The starting design was an antibody Fv that sat against the strands and an adjoining loop of a bacterial BrnT family toxin, mainly through its heavy chain. Every structure and binding outcome described here came from computational prediction rather than measurement.

Target sequence: MKIAGFDWDEGNWPKCGKHGVSRDEIEQVLLGTPAVMPDSTQDEPRMRAIGKTDVGRYAFLVFMLRKKDEKTWLRPISARYMHQKEVSHYENQI

Starting design: VH: QVQLQQSGPRLVRPSQTLSLTCAISGDSVTDVIVYWSWIRQSPSRGLEWLGRTNFIFGWYNDYAVSVKSRITVNPDTSRNQFTLQLNSVTPEDTALYYCARAGDLDDHYSRSLFHYWGQGTLVTVSS VL: QSALTQPASVSGSPGQSITISCTGTSSNIGGNHYVNWYQQHPDKAPKVLLYEVSKRASGVSSRFSGSKSGNTASLTISGLQAEDQADYHCSSFAQGDGVVFGGGTKLTVL

Predicted starting complex, target first:
Amino acid sequence: MKIAGFDWDEGNWPKCGKHGVSRDEIEQVLLGTPAVMPDSTQDEPRMRAIGKTDVGRYAFLVFMLRKKDEKTWLRPISARYMHQKEVSHYENQI
Amino acid sequence: QVQLQQSGPRLVRPSQTLSLTCAISGDSVTDVIVYWSWIRQSPSRGLEWLGRTNFIFGWYNDYAVSVKSRITVNPDTSRNQFTLQLNSVTPEDTALYYCARAGDLDDHYSRSLFHYWGQGTLVTVSS
Amino acid sequence: QSALTQPASVSGSPGQSITISCTGTSSNIGGNHYVNWYQQHPDKAPKVLLYEVSKRASGVSSRFSGSKSGNTASLTISGLQAEDQADYHCSSFAQGDGVVFGGGTKLTVL
Repeated sequence: MKIAGFDWDEGNWPKCGKHGVSRDEIEQVLLGTPAVMPDSTQDEPRMRAIGKTDVGRYAFLVFMLRKKDEKTWLRPISARYMHQKEVSHYENQI
Repeated sequence: QVQLQQSGPRLVRPSQTLSLTCAISGDSVTDVIVYWSWIRQSPSRGLEWLGRTNFIFGWYNDYAVSVKSRITVNPDTSRNQFTLQLNSVTPEDTALYYCARAGDLDDHYSRSLFHYWGQGTLVTVSS
Repeated sequence: QSALTQPASVSGSPGQSITISCTGTSSNIGGNHYVNWYQQHPDKAPKVLLYEVSKRASGVSSRFSGSKSGNTASLTISGLQAEDQADYHCSSFAQGDGVVFGGGTKLTVL
């Protein structure tokens, strides 16, 4: 799958950063090698992601894909840093 | 233009497996943010969603609780189609079966909004 | 039984307005849940009329409108016409159950 970039507008920013994760950090996580899985809680086709910022801090993200101009874009929805218990649990599974 | 063309047998005996195929044109079965579903319709139960397959960073399936022990929905990327397999059928599985596509349309994204439907296949389960 | 309850039939005369209800629970219709409506003519597949409670699909007449209050969604057809005679289905997404439909409503235009 080829990703053209990030889909940011007033509908998801600054709302996506309300828990203190910066826009740059969100992009760092999604451009890295995050663990990705479906979010089945809603009708909208959202995904969950766990990954590291450039300085190695773990974040939990929710995002979706958007099709624009025949290209696929990443649209972040929410982001937060992971608590140490969550990090330990995740690291035991990899 | 997306089109869905169904094929498969119209008469199945009780305890056998119902198998139907939905061929896709104007789209790919691996299209992201797209959900390939089977839906059936009967006078007694109306429309009933059975399950789906979708591709996003891998293949995923989801099935209605009422049939989840008996159903499989499989993609076939080489033929650009997907199939329904419903095991151990009874006369209560007699229905008009549709394949359908949900997902993105006009910047609207929904896994439950079906804009494209196959022509329907009436399957009778009779002994 | 269907997860969503619709009246089995509704009738009206040309030019009148009619309303079809779709009742569920807080887990499928209530709150922020979206509701979709389909029109189905005899021997045809369903066609999307409304989505997200009240938004019309492309090419759908403004005579079709939708609303939701509590756990009940409503489809209203104003200025009823002969070609509106069809079956009407509501649907929603319910976490755990997937896509759910109403039992369908047959609209007869007298």

Residues are numbered sequentially along each chain; those marked heavy or light belong to the antibody, and all others to the target. Heavy CDR1 lay along the target strand from Leu65 to Lys67, while heavy CDR2 covered a hydrophobic patch that included Val36, Pro38, Met47 and Phe63. Heavy CDR3 reached from Lys67 to the acidic loop spanning Asp39 to Glu44, which light CDR3 also touched.

The first variant carried heavy p.Tyr60Trp, replacing a CDR2 tyrosine that rested on target Pro38. It was predicted to boost binding greatly and became the current lead. The tryptophan kept Pro38 and also reached Met37, so its larger ring probably covered more of this nonpolar strand.

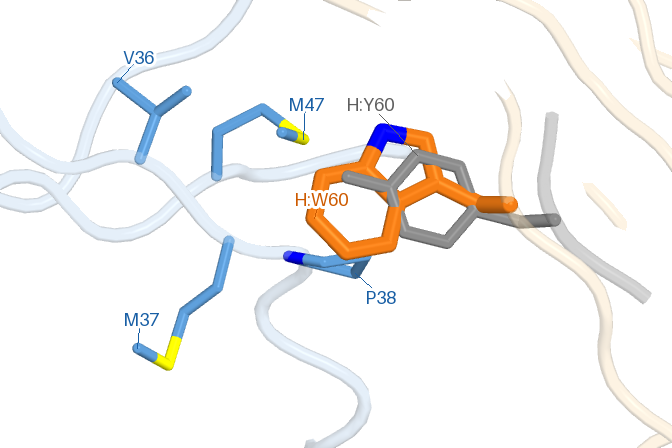
Heavy p.Tyr60Trp, with the old side chain in gray, the new one in orange, and target Val36, Met37, Pro38 and Met47 in blue. Only one of the repeated predictions is pictured each time, with dashes for its possible hydrogen bonds; the text goes by what most predictions agree on, which may be fewer bonds.

Heavy p.Ile56Leu altered a CDR2 residue that lay against target Met47 and Leu65. This variant came out behind the current lead in the prediction. Leucine touched the same residues, so the contacts did not explain the loss, although isoleucine's branching may have fitted the surface better.

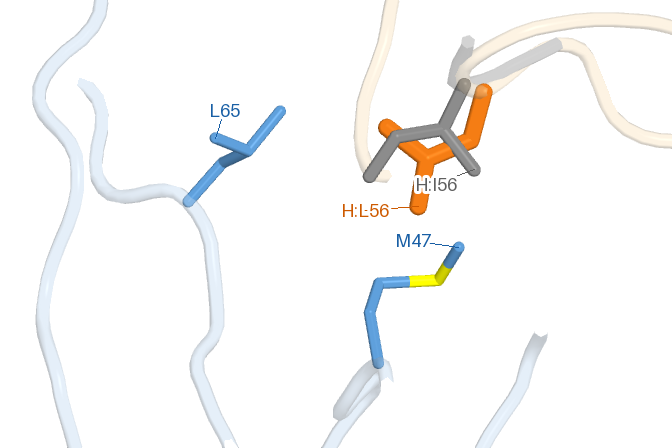
Heavy p.Ile56Leu beside target Met47 and Leu65.

In heavy p.Asn54Tyr, the residue replaced was a CDR2 asparagine with no consistent target contact. The variant came out ahead in the prediction and became the current lead, retaining heavy Trp60. The tyrosine settled against target Pro38, plausibly because aromatic faces pair well with proline rings. Nearby, heavy Phe57 exchanged Val36 for Leu65, and light Phe93 exchanged Ser40 for Thr41.

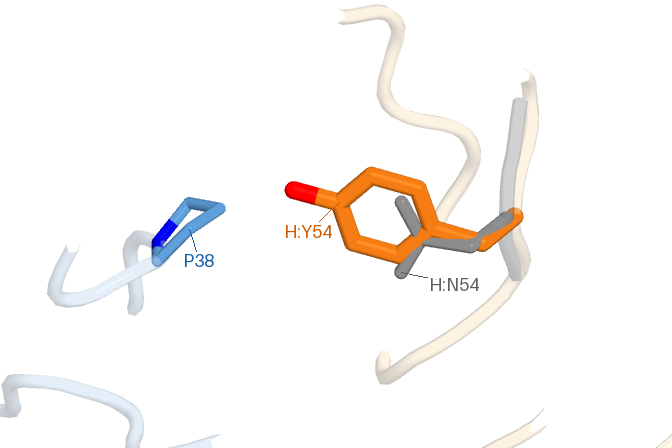
Heavy p.Asn54Tyr beside target Pro38.

Heavy p.Phe55Tyr added a hydroxyl to a neighboring ring that only grazed target Met1. Predicted binding was essentially unchanged, and the replacement was not kept. The tyrosine made no lasting contact, suggesting that neither ring contributed much to the interface.

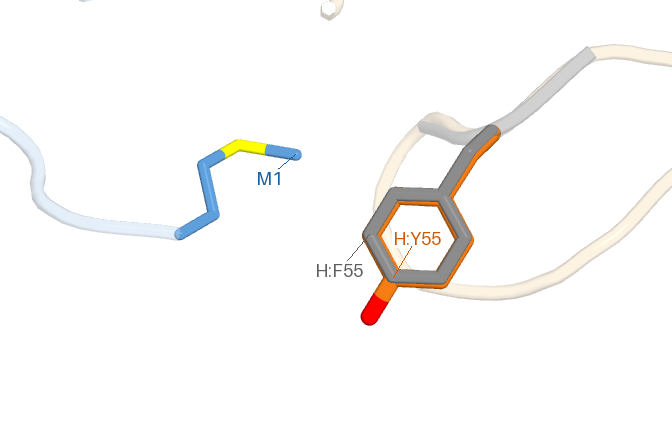
Heavy p.Phe55Tyr with target Met1.

The CDR3 arginine replaced in heavy p.Arg111Ser had leaned on target Asp43 and hydrogen-bonded to the backbone of Asp39, Gln42 and Asp43. The replacement was predicted to diminish binding. Serine still bonded to Asp43 but no longer to Asp39 or Gln42. It probably lacked both the reach to span the loop and a positive charge to complement it.

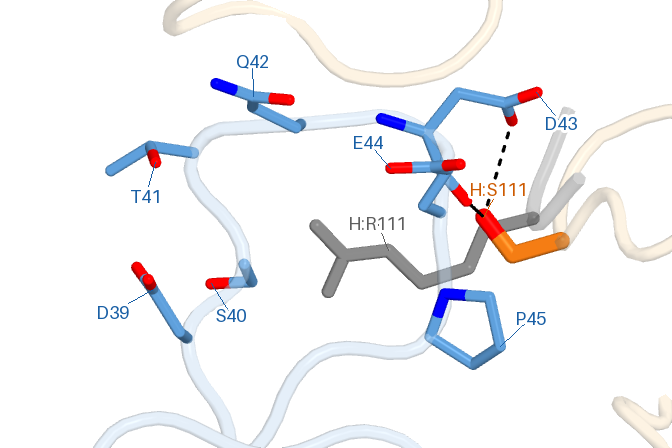
Heavy p.Arg111Ser with the target loop from Asp39 to Pro45.

Heavy p.Ile33Trp enlarged a CDR1 side chain nestled among target Pro45, Leu65, Arg66 and Lys67. In the prediction, it came out far behind the current lead. Tryptophan gave up Pro45 for Thr72, and Lys67 lost both its salt bridge with heavy Asp31 and its hydrogen bond with the heavy Val32 backbone. The bulky ring likely pushed CDR1 out of position.

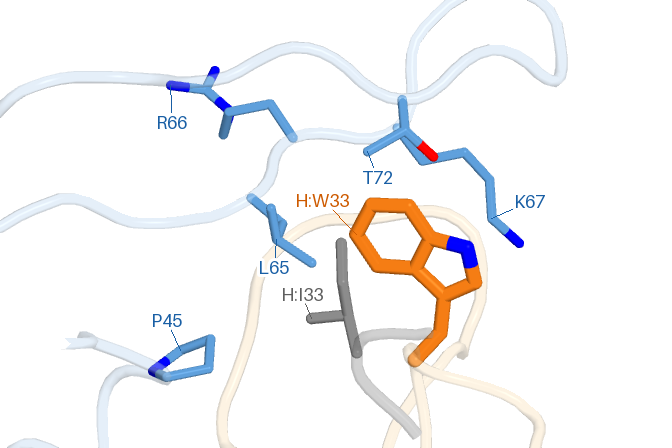
Heavy p.Ile33Trp with target Pro45, Leu65, Arg66, Lys67 and Thr72.

With heavy p.Asp31Lys, the charge was reversed on a CDR1 residue that formed a salt bridge with target Lys67. Binding was predicted to diminish sharply. The new lysine sat close to Lys67, which also lost its contacts with heavy Val32 and heavy Ile33. Repulsion between the like charges probably loosened this whole segment.

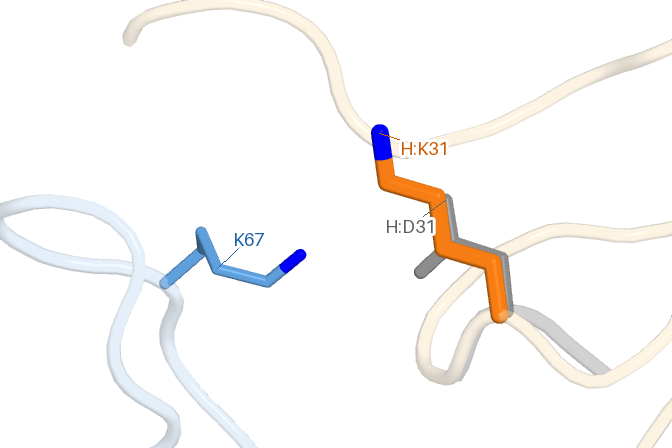
Heavy p.Asp31Lys beside target Lys67.

Heavy p.Tyr54His placed a smaller, more polar ring where tyrosine had rested on target Pro38. The variant came out far behind in the prediction, so tyrosine stayed. Histidine only brushed Pro38, and heavy Phe57 moved back from Leu65 to Val36. Taken with the asparagine result, this suggested that the position needed a ring large enough to cover the proline.

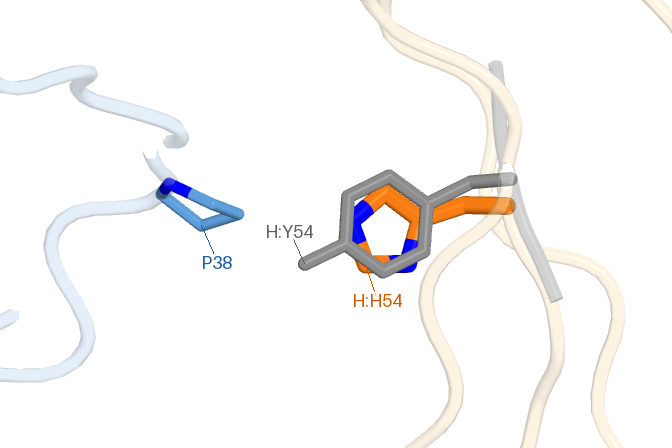
Heavy p.Tyr54His beside target Pro38.

Heavy p.Arg111Tyr put an aromatic ring in place of the arginine that bonded to the backbone of target Asp39, Gln42 and Asp43. This was predicted to diminish binding greatly. Tyrosine lay along Asp43, Glu44 and Pro45 and bonded to the Glu44 backbone, but the bonds to Asp39 and Gln42 were gone. Heavy Tyr35 also lost Pro45, so the ring may have crowded its neighbors as well as removing a useful charge.

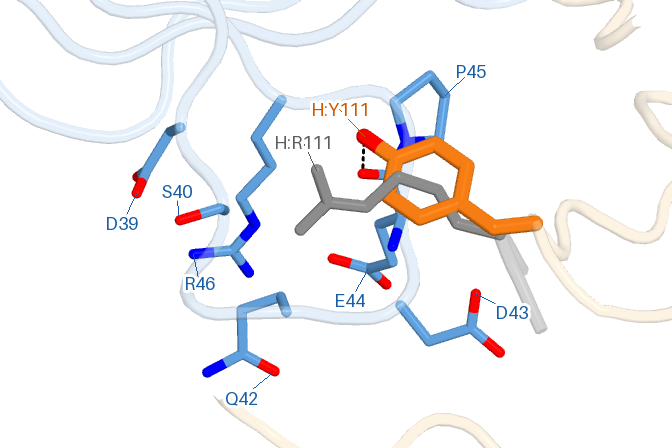
Heavy p.Arg111Tyr with target Asp39, Ser40 and Gln42 to Arg46.

Heavy p.Val34Asp introduced an acid at a CDR1 position in only glancing contact with target Lys67. It came out level with the current lead in the prediction and was not carried forward. The aspartate formed a salt bridge with Lys67, while heavy Arg111 lost its bond to Asp39. Since heavy Asp31 and heavy Asp104 already paired with that lysine, another acid may have added too little to offset the cost of shedding water.

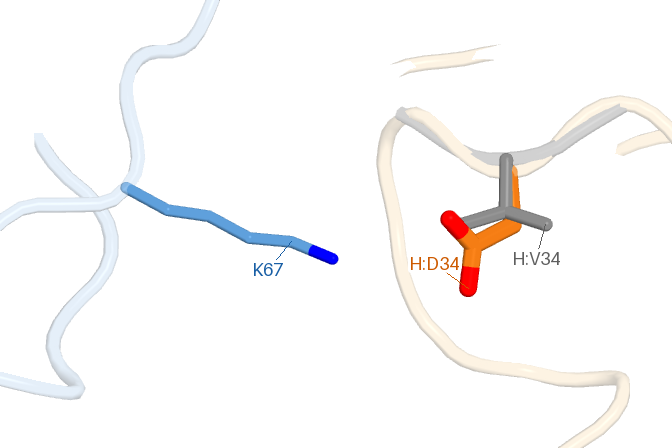
Heavy p.Val34Asp beside target Lys67.

In heavy p.Tyr35Val, a short branched side chain replaced a CDR1 ring that pressed against target Pro45. The prediction put this variant far behind. Valine made no consistent target contact, heavy Ile33 also lost Pro45, and the heavy Val32 backbone lost its bond to Lys67. The tyrosine therefore seemed both to cover the proline and to support the surrounding CDR1 contacts.

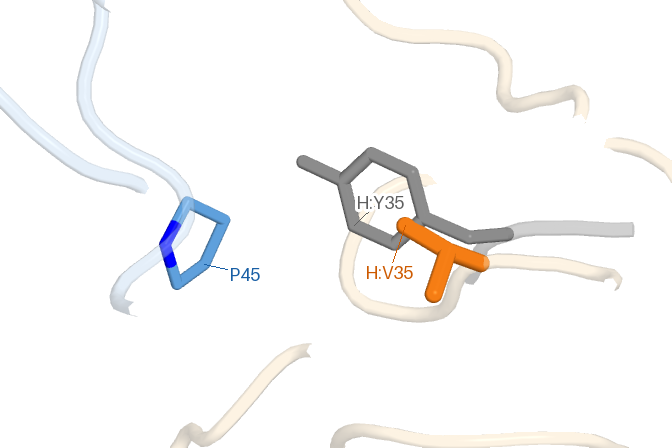
Heavy p.Tyr35Val with target Pro45.

Heavy p.Arg111Leu exchanged the arginine spanning the backbone of target Asp39, Gln42 and Asp43 for a nonpolar residue. Binding was predicted to diminish. Leucine lay against Asp43 and Glu44 and kept a hydrogen bond to Asp43 through its own backbone, but its side chain could donate none. The salt bridge from heavy Asp104 to Lys67 also disappeared. As with serine and tyrosine, the likely deficit was the long, positively charged donor.

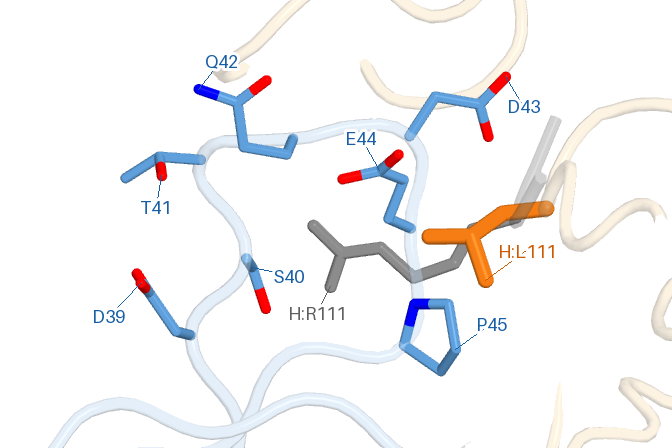
Heavy p.Arg111Leu with the target loop from Asp39 to Pro45.

Heavy p.Tyr109Phe removed the hydroxyl from a CDR3 tyrosine that touched target Pro45, Met64 and Arg66 and hydrogen-bonded to the Lys67 backbone. The variant came out behind in the prediction. Phenylalanine preserved the ring contacts but lost the hydrogen bond, and heavy Ile33 also lost touch with Lys67. The hydroxyl probably helped fasten the antibody to this strand.

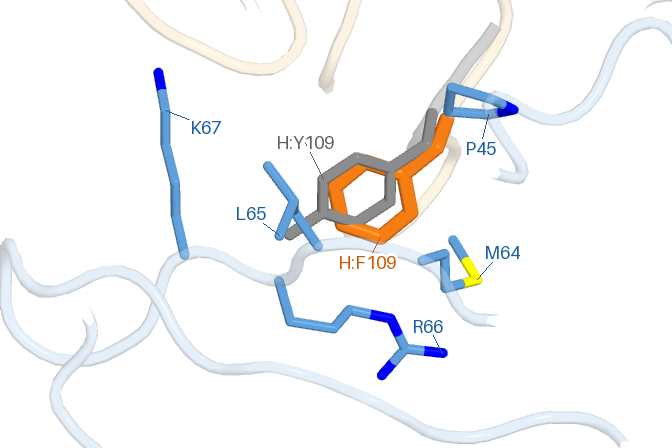
Heavy p.Tyr109Phe with target Pro45 and Met64 to Lys67.

The same tyrosine, with its ring contacts and its bond to the target Lys67 backbone, was replaced in heavy p.Tyr109His. This too was predicted to diminish binding. Histidine touched and hydrogen-bonded to Arg66 but lost Pro45, Met64 and Lys67. The new polar contact apparently could not make up for the smaller ring's shorter reach.

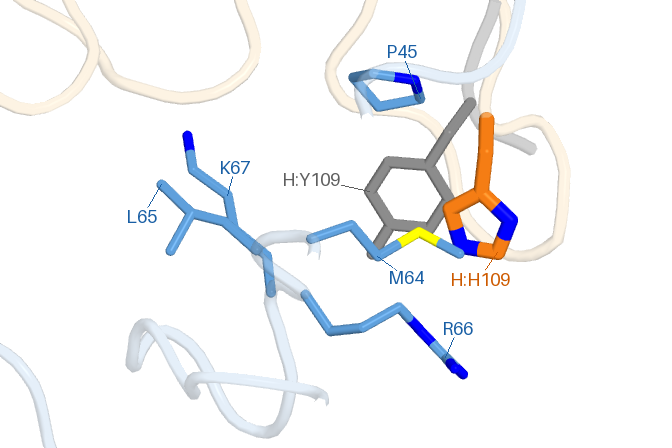
Heavy p.Tyr109His with target Pro45 and Met64 to Lys67.

Light p.Gln95Arg added a positive charge at a CDR3 position that rested on target Thr41. The prediction showed no appreciable change, and the current lead was retained. Arginine merely skimmed Ser40 and Thr41 and formed no salt bridge, so its charge presumably had little to act on there.

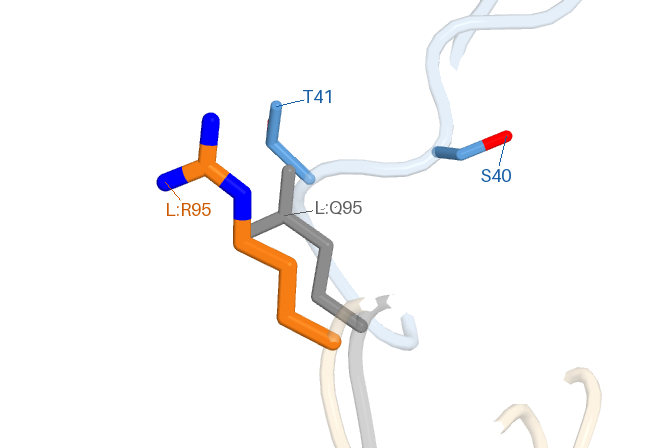
Light p.Gln95Arg with target Ser40 and Thr41.

Light p.Tyr34Arg added a positive charge in CDR1, where tyrosine had made no regular contact with the target. The replacement was predicted to boost binding, and this variant became the current lead. Arginine lay against target Asp43 and formed a salt bridge with it. It likely supplied a countercharge for an acid already held by hydrogen bonds from heavy CDR3.

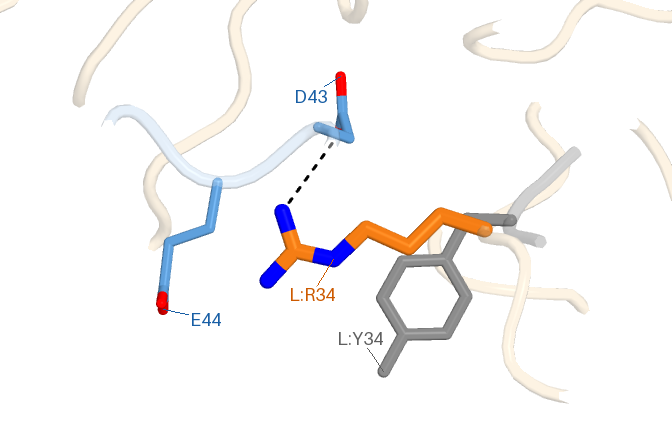
Light p.Tyr34Arg with target Asp43 and Glu44.

The best design overall combined heavy p.Tyr60Trp, heavy p.Asn54Tyr and light p.Tyr34Arg. It came out far ahead of the starting design in the prediction, and its interface was modelled with confidence.

Final design: VH: QVQLQQSGPRLVRPSQTLSLTCAISGDSVTDVIVYWSWIRQSPSRGLEWLGRTYFIFGWWNDYAVSVKSRITVNPDTSRNQFTLQLNSVTPEDTALYYCARAGDLDDHYSRSLFHYWGQGTLVTVSS VL: QSALTQPASVSGSPGQSITISCTGTSSNIGGNHRVNWYQQHPDKAPKVLLYEVSKRASGVSSRFSGSKSGNTASLTISGLQAEDQADYHCSSFAQGDGVVFGGGTKLTVL

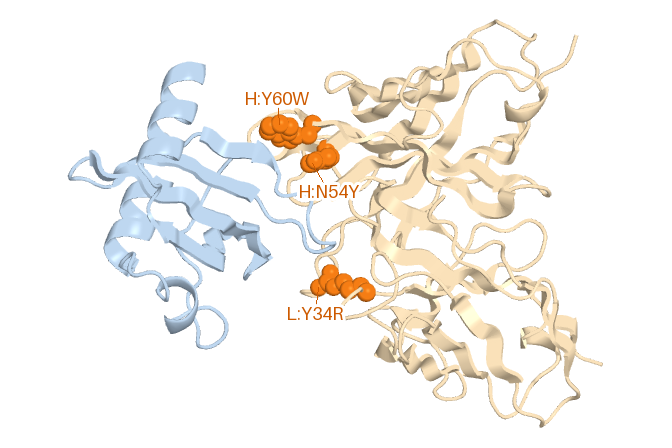
The whole final complex, with the target in pale blue, the antibody in pale orange, and side chains that differ from the start as orange spheres.

On the target's hydrophobic patch, the predictions favored large aromatic side chains, with heavy Tyr54 and heavy Trp60 around Pro38, alongside the branched heavy Ile56 at Met47. Around Pro45 and the strand bearing Lys67, they favored the compact heavy Ile33, the ring of heavy Tyr35, the acid of heavy Asp31, and heavy Tyr109 with its hydroxyl. At the acidic loop, they favored arginines with a partner in reach: heavy Arg111 for the backbone and light Arg34 for Asp43.

The replacements to avoid, by the same predictions, were a positive charge at heavy 31, tryptophan's bulk at heavy 33, leucine at heavy 56, smaller side chains at heavy 35, 54 and 109, and uncharged ones at heavy 111. A further acid near Lys67, or changes at the fringe at heavy 55 and light 95, brought no predicted benefit.